# A nanobody against a Nocardia MoaF-related protein

The target is a MoaF-related domain-containing protein from Nocardia, possibly a single domain of it.

Target sequence: MTDAALPRPAAGWSARLYSTEERGSSMALRVFGSRFLAYMDDYVAALGYESEFRLTITVLEGADAGRRETVEIAMVELRPGLFFNTWRERCGTVVMQIADFPNGVVRAVFVPAGGEAVIRSGTLRLLGTDRDD

Starting nanobody: QVQLQESGGGLVQPGGSLRLSCAASGLISDKDYASWYRQAPGKERELVATTFLEIGRTQYADSVKGRFTISRDNAKNTVSLQMNSLKPEDTAVYYCNLIRFRGTRDDNYWGQGTQVTVSS

Modelled complex:
Amino acid sequence: MTDAALPRPAAGWSARLYSTEERGSSMALRVFGSRFLAYMDDYVAALGYESEFRLTITVLEGADAGRRETVEIAMVELRPGLFFNTWRERCGTVVMQIADFPNGVVRAVFVPAGGEAVIRSGTLRLLGTDRDD
Amino acid sequence: QVQLQESGGGLVQPGGSLRLSCAASGLISDKDYASWYRQAPGKERELVATTFLEIGRTQYADSVKGRFTISRDNAKNTVSLQMNSLKPEDTAVYYCNLIRFRGTRDDNYWGQGTQVTVSS
Repeated sequence: MTDAALPRPAAGWSARLYSTEERGSSMALRVFGSRFLAYMDDYVAALGYESEFRLTITVLEGADAGRRETVEIAMVELRPGLFFNTWRERCGTVVMQIADFPNGVVRAVFVPAGGEAVIRSGTLRLLGTDRDD
Repeated sequence: QVQLQESGGGLVQPGGSLRLSCAASGLISDKDYASWYRQAPGKERELVATTFLEIGRTQYADSVKGRFTISRDNAKNTVSLQMNSLKPEDTAVYYCNLIRFRGTRDDNYWGQGTQVTVSS
């Protein structure tokens, strides 16, 4: 290993479970291999975190309803269940997202190509998860 | 695979009503995000109404709120759109859409559309 090398996830990273609270009950939560419904200020999207490198976005409500695309995502876990994520959408928009999956809270900065950054806040709700590999 | 077929379109006078139906070739579940879109000539397709029963969410475009009602008939495996107080600006081809969530992936199904024309 080198001093510049980042820690690599352990084998079975996609199966990592996080504890979460919902109405006073503790629940198991899995981020990779799961899809979340994101309720943002002015739109609703389904976010499928297929792996630490692949995100599928399906816009369900808002100006771009019907749009579906898969992007390369960079995900950095800042602490258990709290992520700083970035990706570029086909339209050129760069997204920087802070996602707190156990608490179901999200904030993101959208930087359109040639436009001003827009900050959106919202919640995340687990829709479903892939079966274990 | 799910195939969708819309029906119930036609010509109607302003103020009239129509009920659109979307028949699915397979079972529709609460995990399906069901929607109606419309596209007028020369315009982009727009969301009209959507329902997602797993979380009890139903939403409407502002232009149709209070006049249109999306519903589902589980016995008939259909999604419907009741359109009341129709206006000329509601003239469009209406499309049924179903998004089926499977883990981190989704399947996106579209019908072929049904024409609604509102004119005197």

The nanobody sits across the target's β-strands and nearby loops. Its CDR1 and CDR2 cover target Leu37, Tyr39, Leu60 and Glu61, its framework meets target Ala65 and Gly66, and CDR3 lies along target Arg35, reaching Arg68 and Asp130. Numbering is sequential along each chain. All structures and binding effects here are computed, and however plausible, none has been measured.

## Step 1. Position 57

Tryptophan goes in place of CDR2's Arg57, which rests on target Tyr39 and forms a salt bridge with target Glu61. A large predicted loss follows, with no reliable pose. Tryptophan cannot pair with the carboxylate, and its rigid bulk may fit poorly.

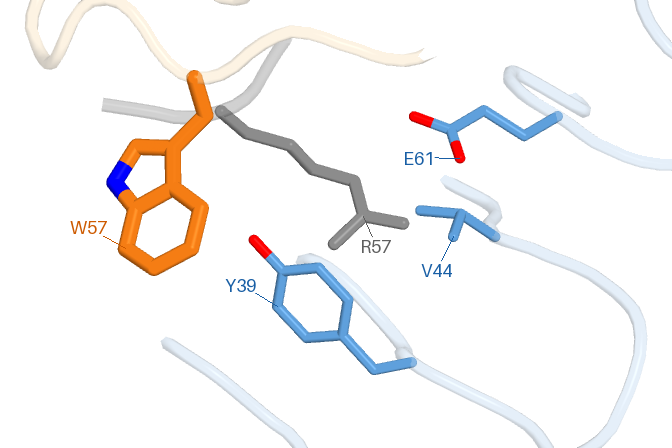
Tryptophan at 57, overlaid on the earlier pose near target Tyr39 and Glu61, with the old side chain gray, the new orange and target residues blue. The close-ups each come from a single predicted structure, whose polar contacts are dashed; the text follows the consensus of the predictions, so the two can differ.

## Step 2. Position 105

Aspartate goes in place of CDR3's Arg105, whose backbone hydrogen-bonds to target Arg35. The calculation sees little difference. That bond survives and Asp105 pairs with target Arg68, but binder Tyr37 and Asp106 lose hydrogen bonds, perhaps cancelling the benefit.

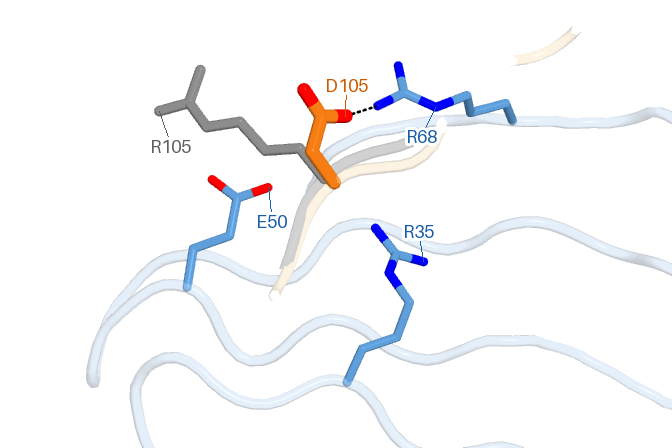
Aspartate at 105, with target Arg35, Glu50 and Arg68.

## Step 3. Position 103

Arginine is tried in place of CDR3's Gly103, which grazes target Arg35 and residues 128 to 130. Predicted binding is essentially unchanged. Arg103 meets target Thr129 and bonds through its backbone to target Arg35, while other contacts come and go in an apparently even trade.

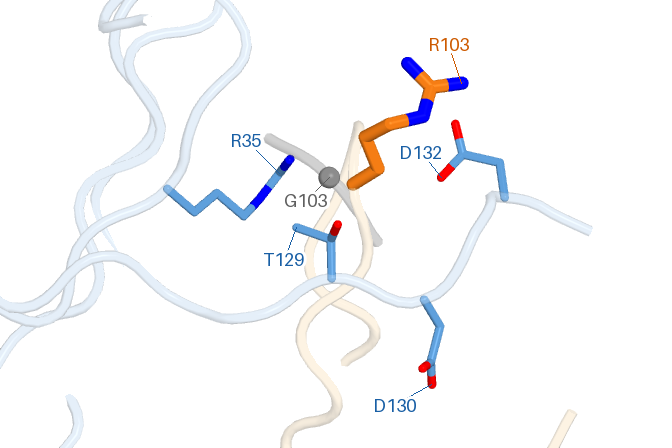
Arginine at 103, with target Arg35, Thr129 and Asp130.

## Step 4. Position 33

Valine goes in place of CDR1's Tyr33, which lies against target Leu60 and hydrogen-bonds to target Glu61. The variant outperforms in silico and becomes the running best.

Val33 keeps the leucine contact and gives up the hydrogen bond. Binder Phe52 now reaches target Leu60, and binder Gln59 bonds to the backbone of target Gly62, though some nearby packing is lost. The smaller side chain may let its neighbours settle better.

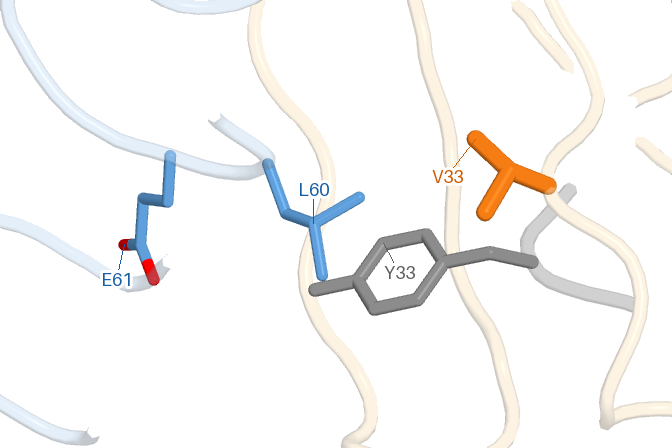
Valine at 33, with target Leu60 and Glu61.

## Step 5. Positions 52, 103 and 106

Tyrosine goes in place of Phe52, arginine in place of Gly103 and serine in place of Asp106. The originals respectively touch target Leu37 and Leu60, hydrogen-bond to target Arg35 and pair with target Arg68.

The set is strongly disfavored by the calculation and yields no dependable pose. Arg103 was tolerated earlier, so suspicion falls on the lost charge or the hydroxyl added among leucines.

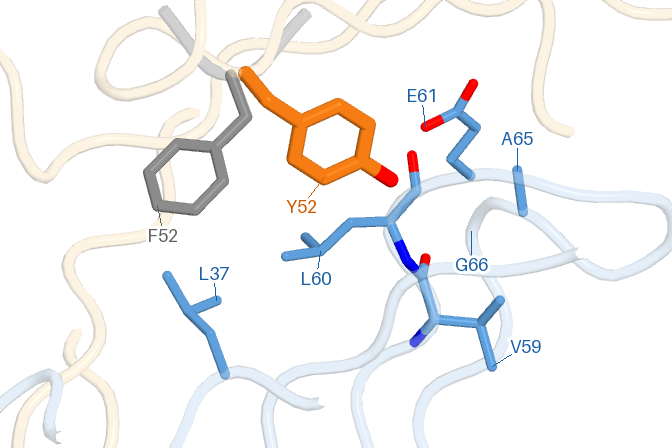
Tyrosine at 52, overlaid on the earlier pose near target Leu37 and Leu60.

## Step 6. Positions 103, 104 and 106

CDR3 receives phenylalanine in place of both Gly103 and Thr104, and serine in place of Asp106, the partner of target Arg68. Gly103 bonds to target Arg35, while Thr104 nestles against target Gly33, Ser34 and Gly48 to Glu50, hydrogen-bonding to Arg35 and Asp130.

The predicted loss is large, and placement becomes uncertain. Crowding by the rings and the missing salt bridge could each contribute.

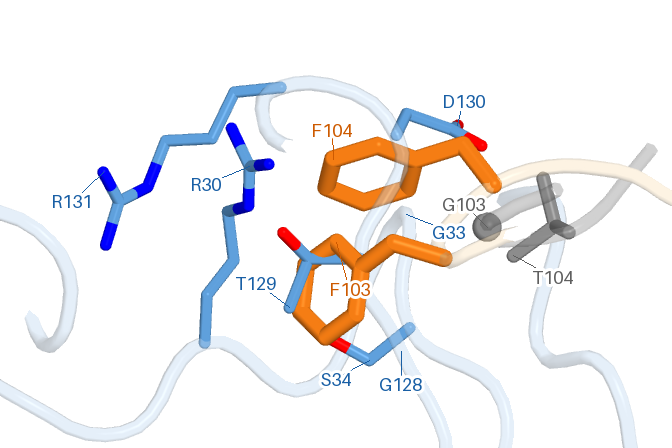
Phenylalanines at 103 and 104, overlaid on the earlier pose near target Gly33, Ser34 and Asp130.

## Step 7. Position 108

Aspartate goes in place of CDR3's Asn108, which only brushes target Arg68. The result is a predicted gain, and Asp108 joins Val33 in the running best. It lies against target Arg68 and forms a salt bridge. Because shape hardly changes, the added negative charge is the likely cause.

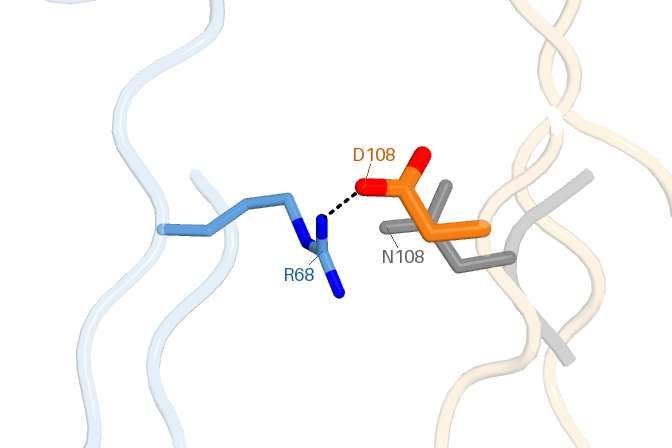
Aspartate at 108, with target Arg68.

## Step 8. Position 99

Histidine is tried in place of Ile99, a CDR3 residue resting on target Arg68. The variant draws level in silico and is not kept. His99 makes the same contact, with small rearrangements elsewhere, suggesting that either shape serves.

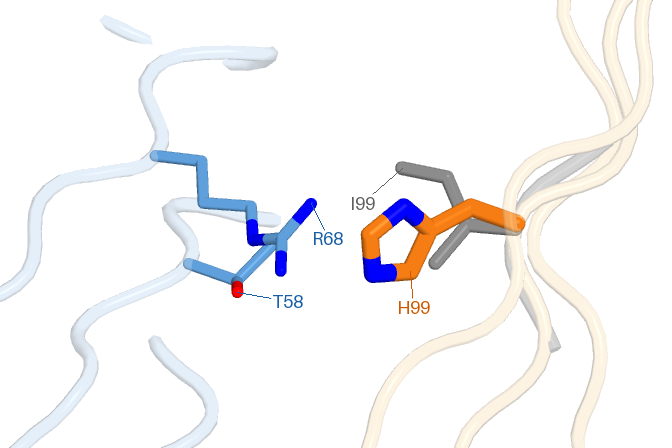
Histidine at 99, with target Thr58 and Arg68.

## Step 9. Position 106

Histidine goes in place of the binder's Asp106, which now forms salt bridges with target Arg35 and Arg68. This variant underperforms badly in silico, with no credible pose. A larger, mostly neutral ring probably cannot stand in for a carboxylate between arginines.

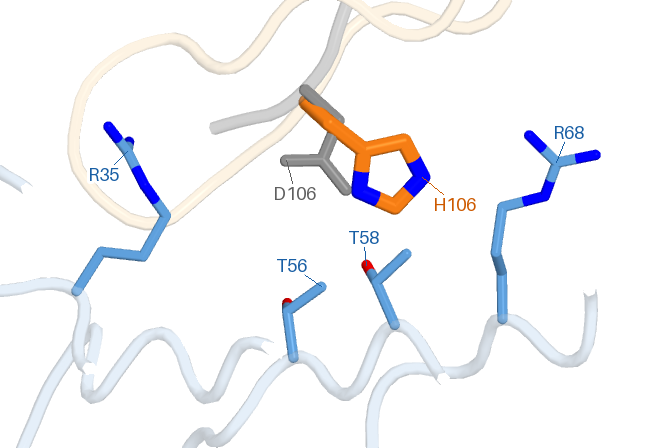
Histidine at 106, with target Arg35, Thr58 and Arg68.

## Step 10. Position 101

Methionine goes in place of CDR3's Phe101, whose ring contacts target Arg35, Ala46, Thr58 and Leu127. The calculation disfavors it. Met101 keeps the other partners but loses target Thr58, so a flexible chain seems to cover this largely nonpolar patch less well than a ring.

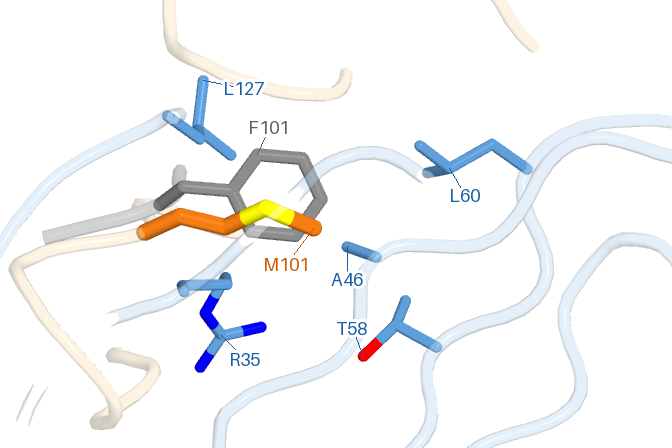
Methionine at 101, with target Arg35, Ala46, Thr58 and Leu127.

## Step 11. Positions 50, 55 and 104

Valine goes in place of Thr50, glycine in place of Ile55 and isoleucine in place of Thr104. Thr50 skims target Leu60, Ile55 covers target Leu37 and Tyr39, and Thr104 sits by target Gly33, hydrogen-bonding to Arg35 and Asp130.

Together they bring a large predicted loss and no trustworthy pose. Glycine removes hydrophobic packing and isoleucine puts bulk in a close, polar site, but their effects cannot be separated.

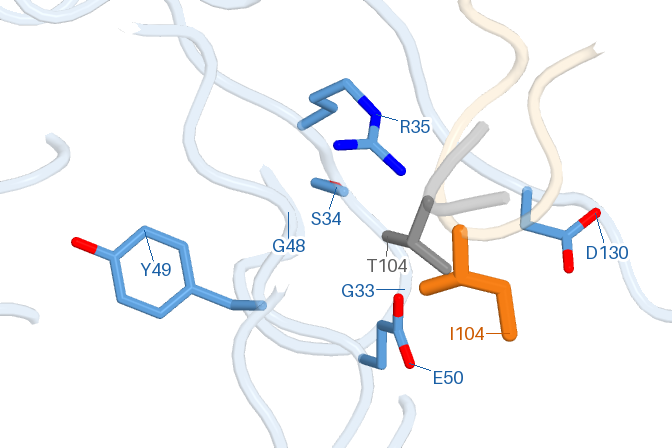
Isoleucine at 104, with target Gly33, Ser34, Glu50 and Asp130.

## Step 12. Position 101

Glutamate is tried in place of the binder's Phe101, which spans target Arg35, Ala46, Thr58 and Leu127. It is heavily disfavored by the calculation. The nanobody shifts, leaving Glu101 against target Leu127 with a backbone hydrogen bond to target Gly128. Even with an arginine nearby, the patch appears to prefer a nonpolar ring to a charge.

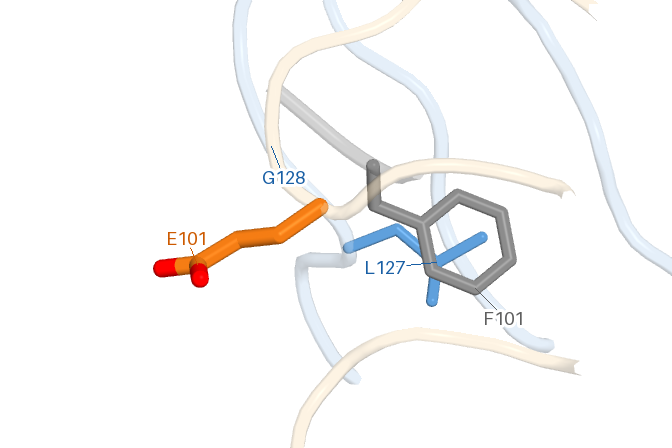
Glutamate at 101 near target Leu127 and Gly128, with the old binder overlaid on the new pose.

## Step 13. Position 55

Valine goes in place of CDR2's Ile55, which leans on target Leu37 and Tyr39. The design underperforms in silico. Val55 retains both partners and other residues gain contacts, so the contacts do not explain the loss. The shorter chain may simply bury less surface.

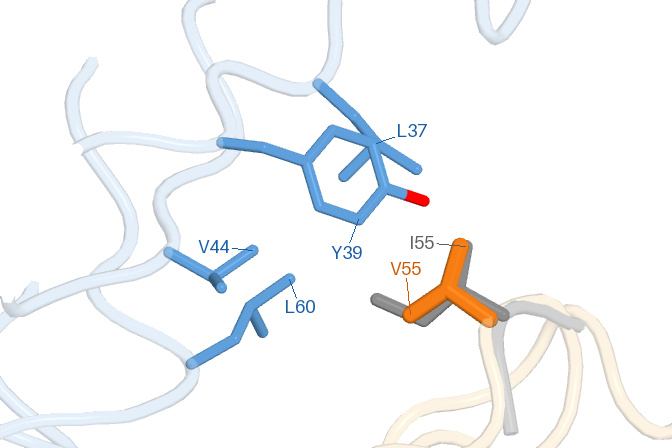
Valine at 55, with target Leu37 and Tyr39.

## Step 14. Position 106

Glycine goes in place of the binder's Asp106, the bridge between target Arg35 and Arg68. Predicted binding falls steeply, and no pose is convincing. Glycine adds no bulk, so the missing carboxylate is the likeliest common cause with histidine, though a looser loop may contribute.

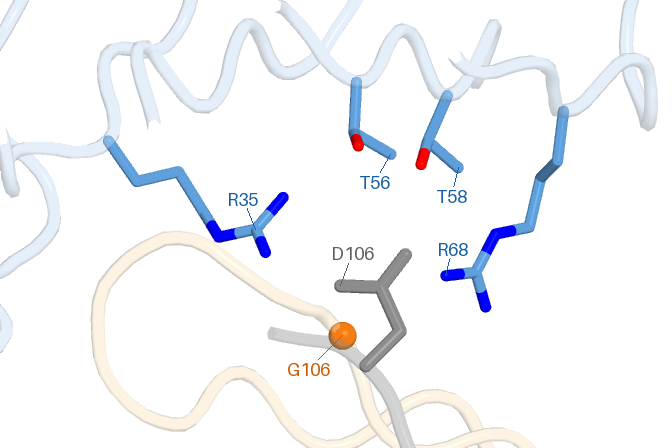
Glycine at 106, with target Arg35, Thr58 and Arg68.

## Step 15. Positions 101, 102 and 106

Methionine goes in place of Phe101, lysine in place of Arg102 and serine in place of Asp106. Phe101 covers the patch around target Ala46, Arg102 scarcely meets target Asp130, and Asp106 pairs with target Arg35 and Arg68.

The calculation strongly disfavors the combination, leaving its placement unresolved. This fits the separate losses with Met101 and without Asp106, and says little about lysine.

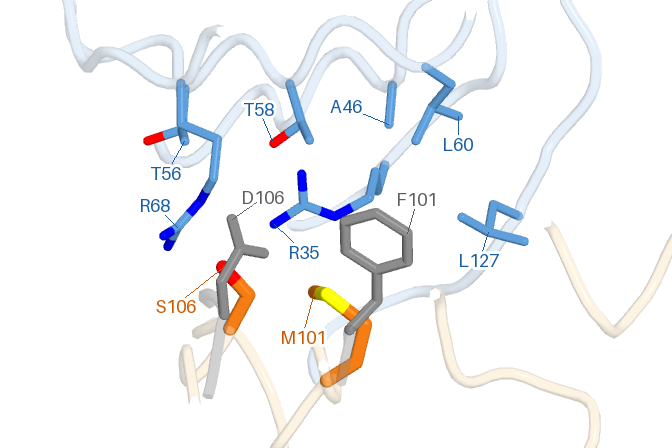
Methionine at 101 and serine at 106, overlaid on the earlier pose near target Arg35, Ala46 and Arg68.

## Step 16. Position 102

Tyrosine is tried in place of CDR3's Arg102, which makes only glancing contact with target Asp130. There is no clear predicted change, and arginine stays. Tyr102 is equally remote, so this side chain probably contributes little.

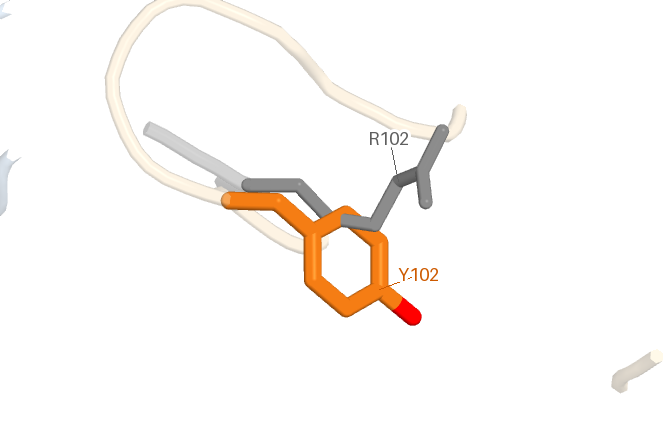
Tyrosine at 102, with no target residue close enough to draw.

## Step 17. Positions 104, 105 and 108

CDR3 takes serine in place of Thr104, phenylalanine in place of Arg105 and glutamate in place of Asp108. Thr104 occupies the site by target Gly33 and Asp130, Arg105 now only grazes target Arg35 and Asp130, and Asp108 pairs with target Arg68.

The trio is favored by the calculation and carried forward. Ser104 preserves the threonine's hydrogen bonds, and Glu108 keeps the salt bridge. Phe105 lies against target Glu50 and Asp130 and bonds through its backbone to target Arg35, while binder Tyr37 regains its bond to target Gly66. Added packing with preserved polar contacts may explain the gain, but no single replacement can be credited.

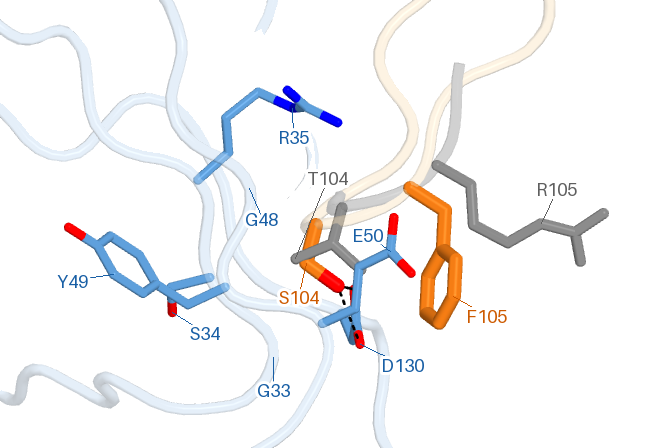
Serine at 104 and phenylalanine at 105, with target Ser34, Arg35, Glu50 and Asp130.

## The resulting design

The best design overall carries Val33, Ser104, Phe105 and Glu108. It far outperforms the start in silico, and its interface is predicted with confidence.

Final nanobody: QVQLQESGGGLVQPGGSLRLSCAASGLISDKDVASWYRQAPGKERELVATTFLEIGRTQYADSVKGRFTISRDNAKNTVSLQMNSLKPEDTAVYYCNLIRFRGSFDDEYWGQGTQVTVSS

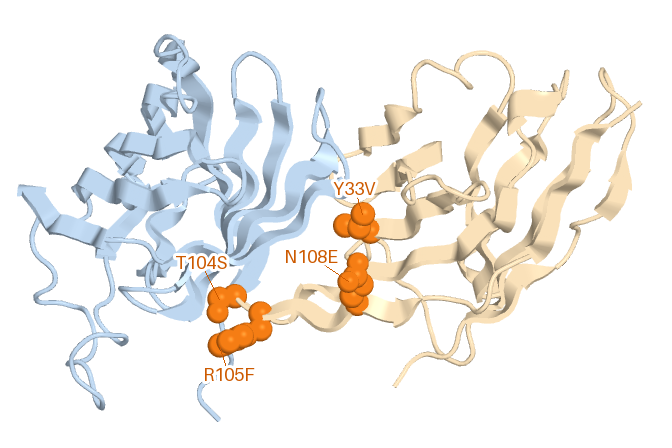
The final complex, with the target pale blue, the binder pale orange and side chains differing from the start as orange spheres.

## What this target wants

The predictions favor acidic side chains facing the target's arginines: aspartate at binder position 106 between Arg35 and Arg68, and aspartate or glutamate at 108 beside Arg68. They also favor keeping binder Arg57 opposite target Glu61.

On the nonpolar surface around target Leu37, Ala46, Leu60 and Leu127, the preferred binder residues are phenylalanine at 101, isoleucine at 55 and a compact valine at 33, with Phe52 alongside. A small hydroxyl side chain at 104 appears to suit the site by target Gly33 and Asp130, although that position was never changed alone. Binder positions 99, 102, 103 and 105 seem more permissive.

The calculations argue against removing the charge at 106, putting tryptophan at 57, shortening 55, or exchanging the ring at 101 for a flexible or charged chain. Bulky hydrophobic residues at 104 are also suspect, though only from combined replacements.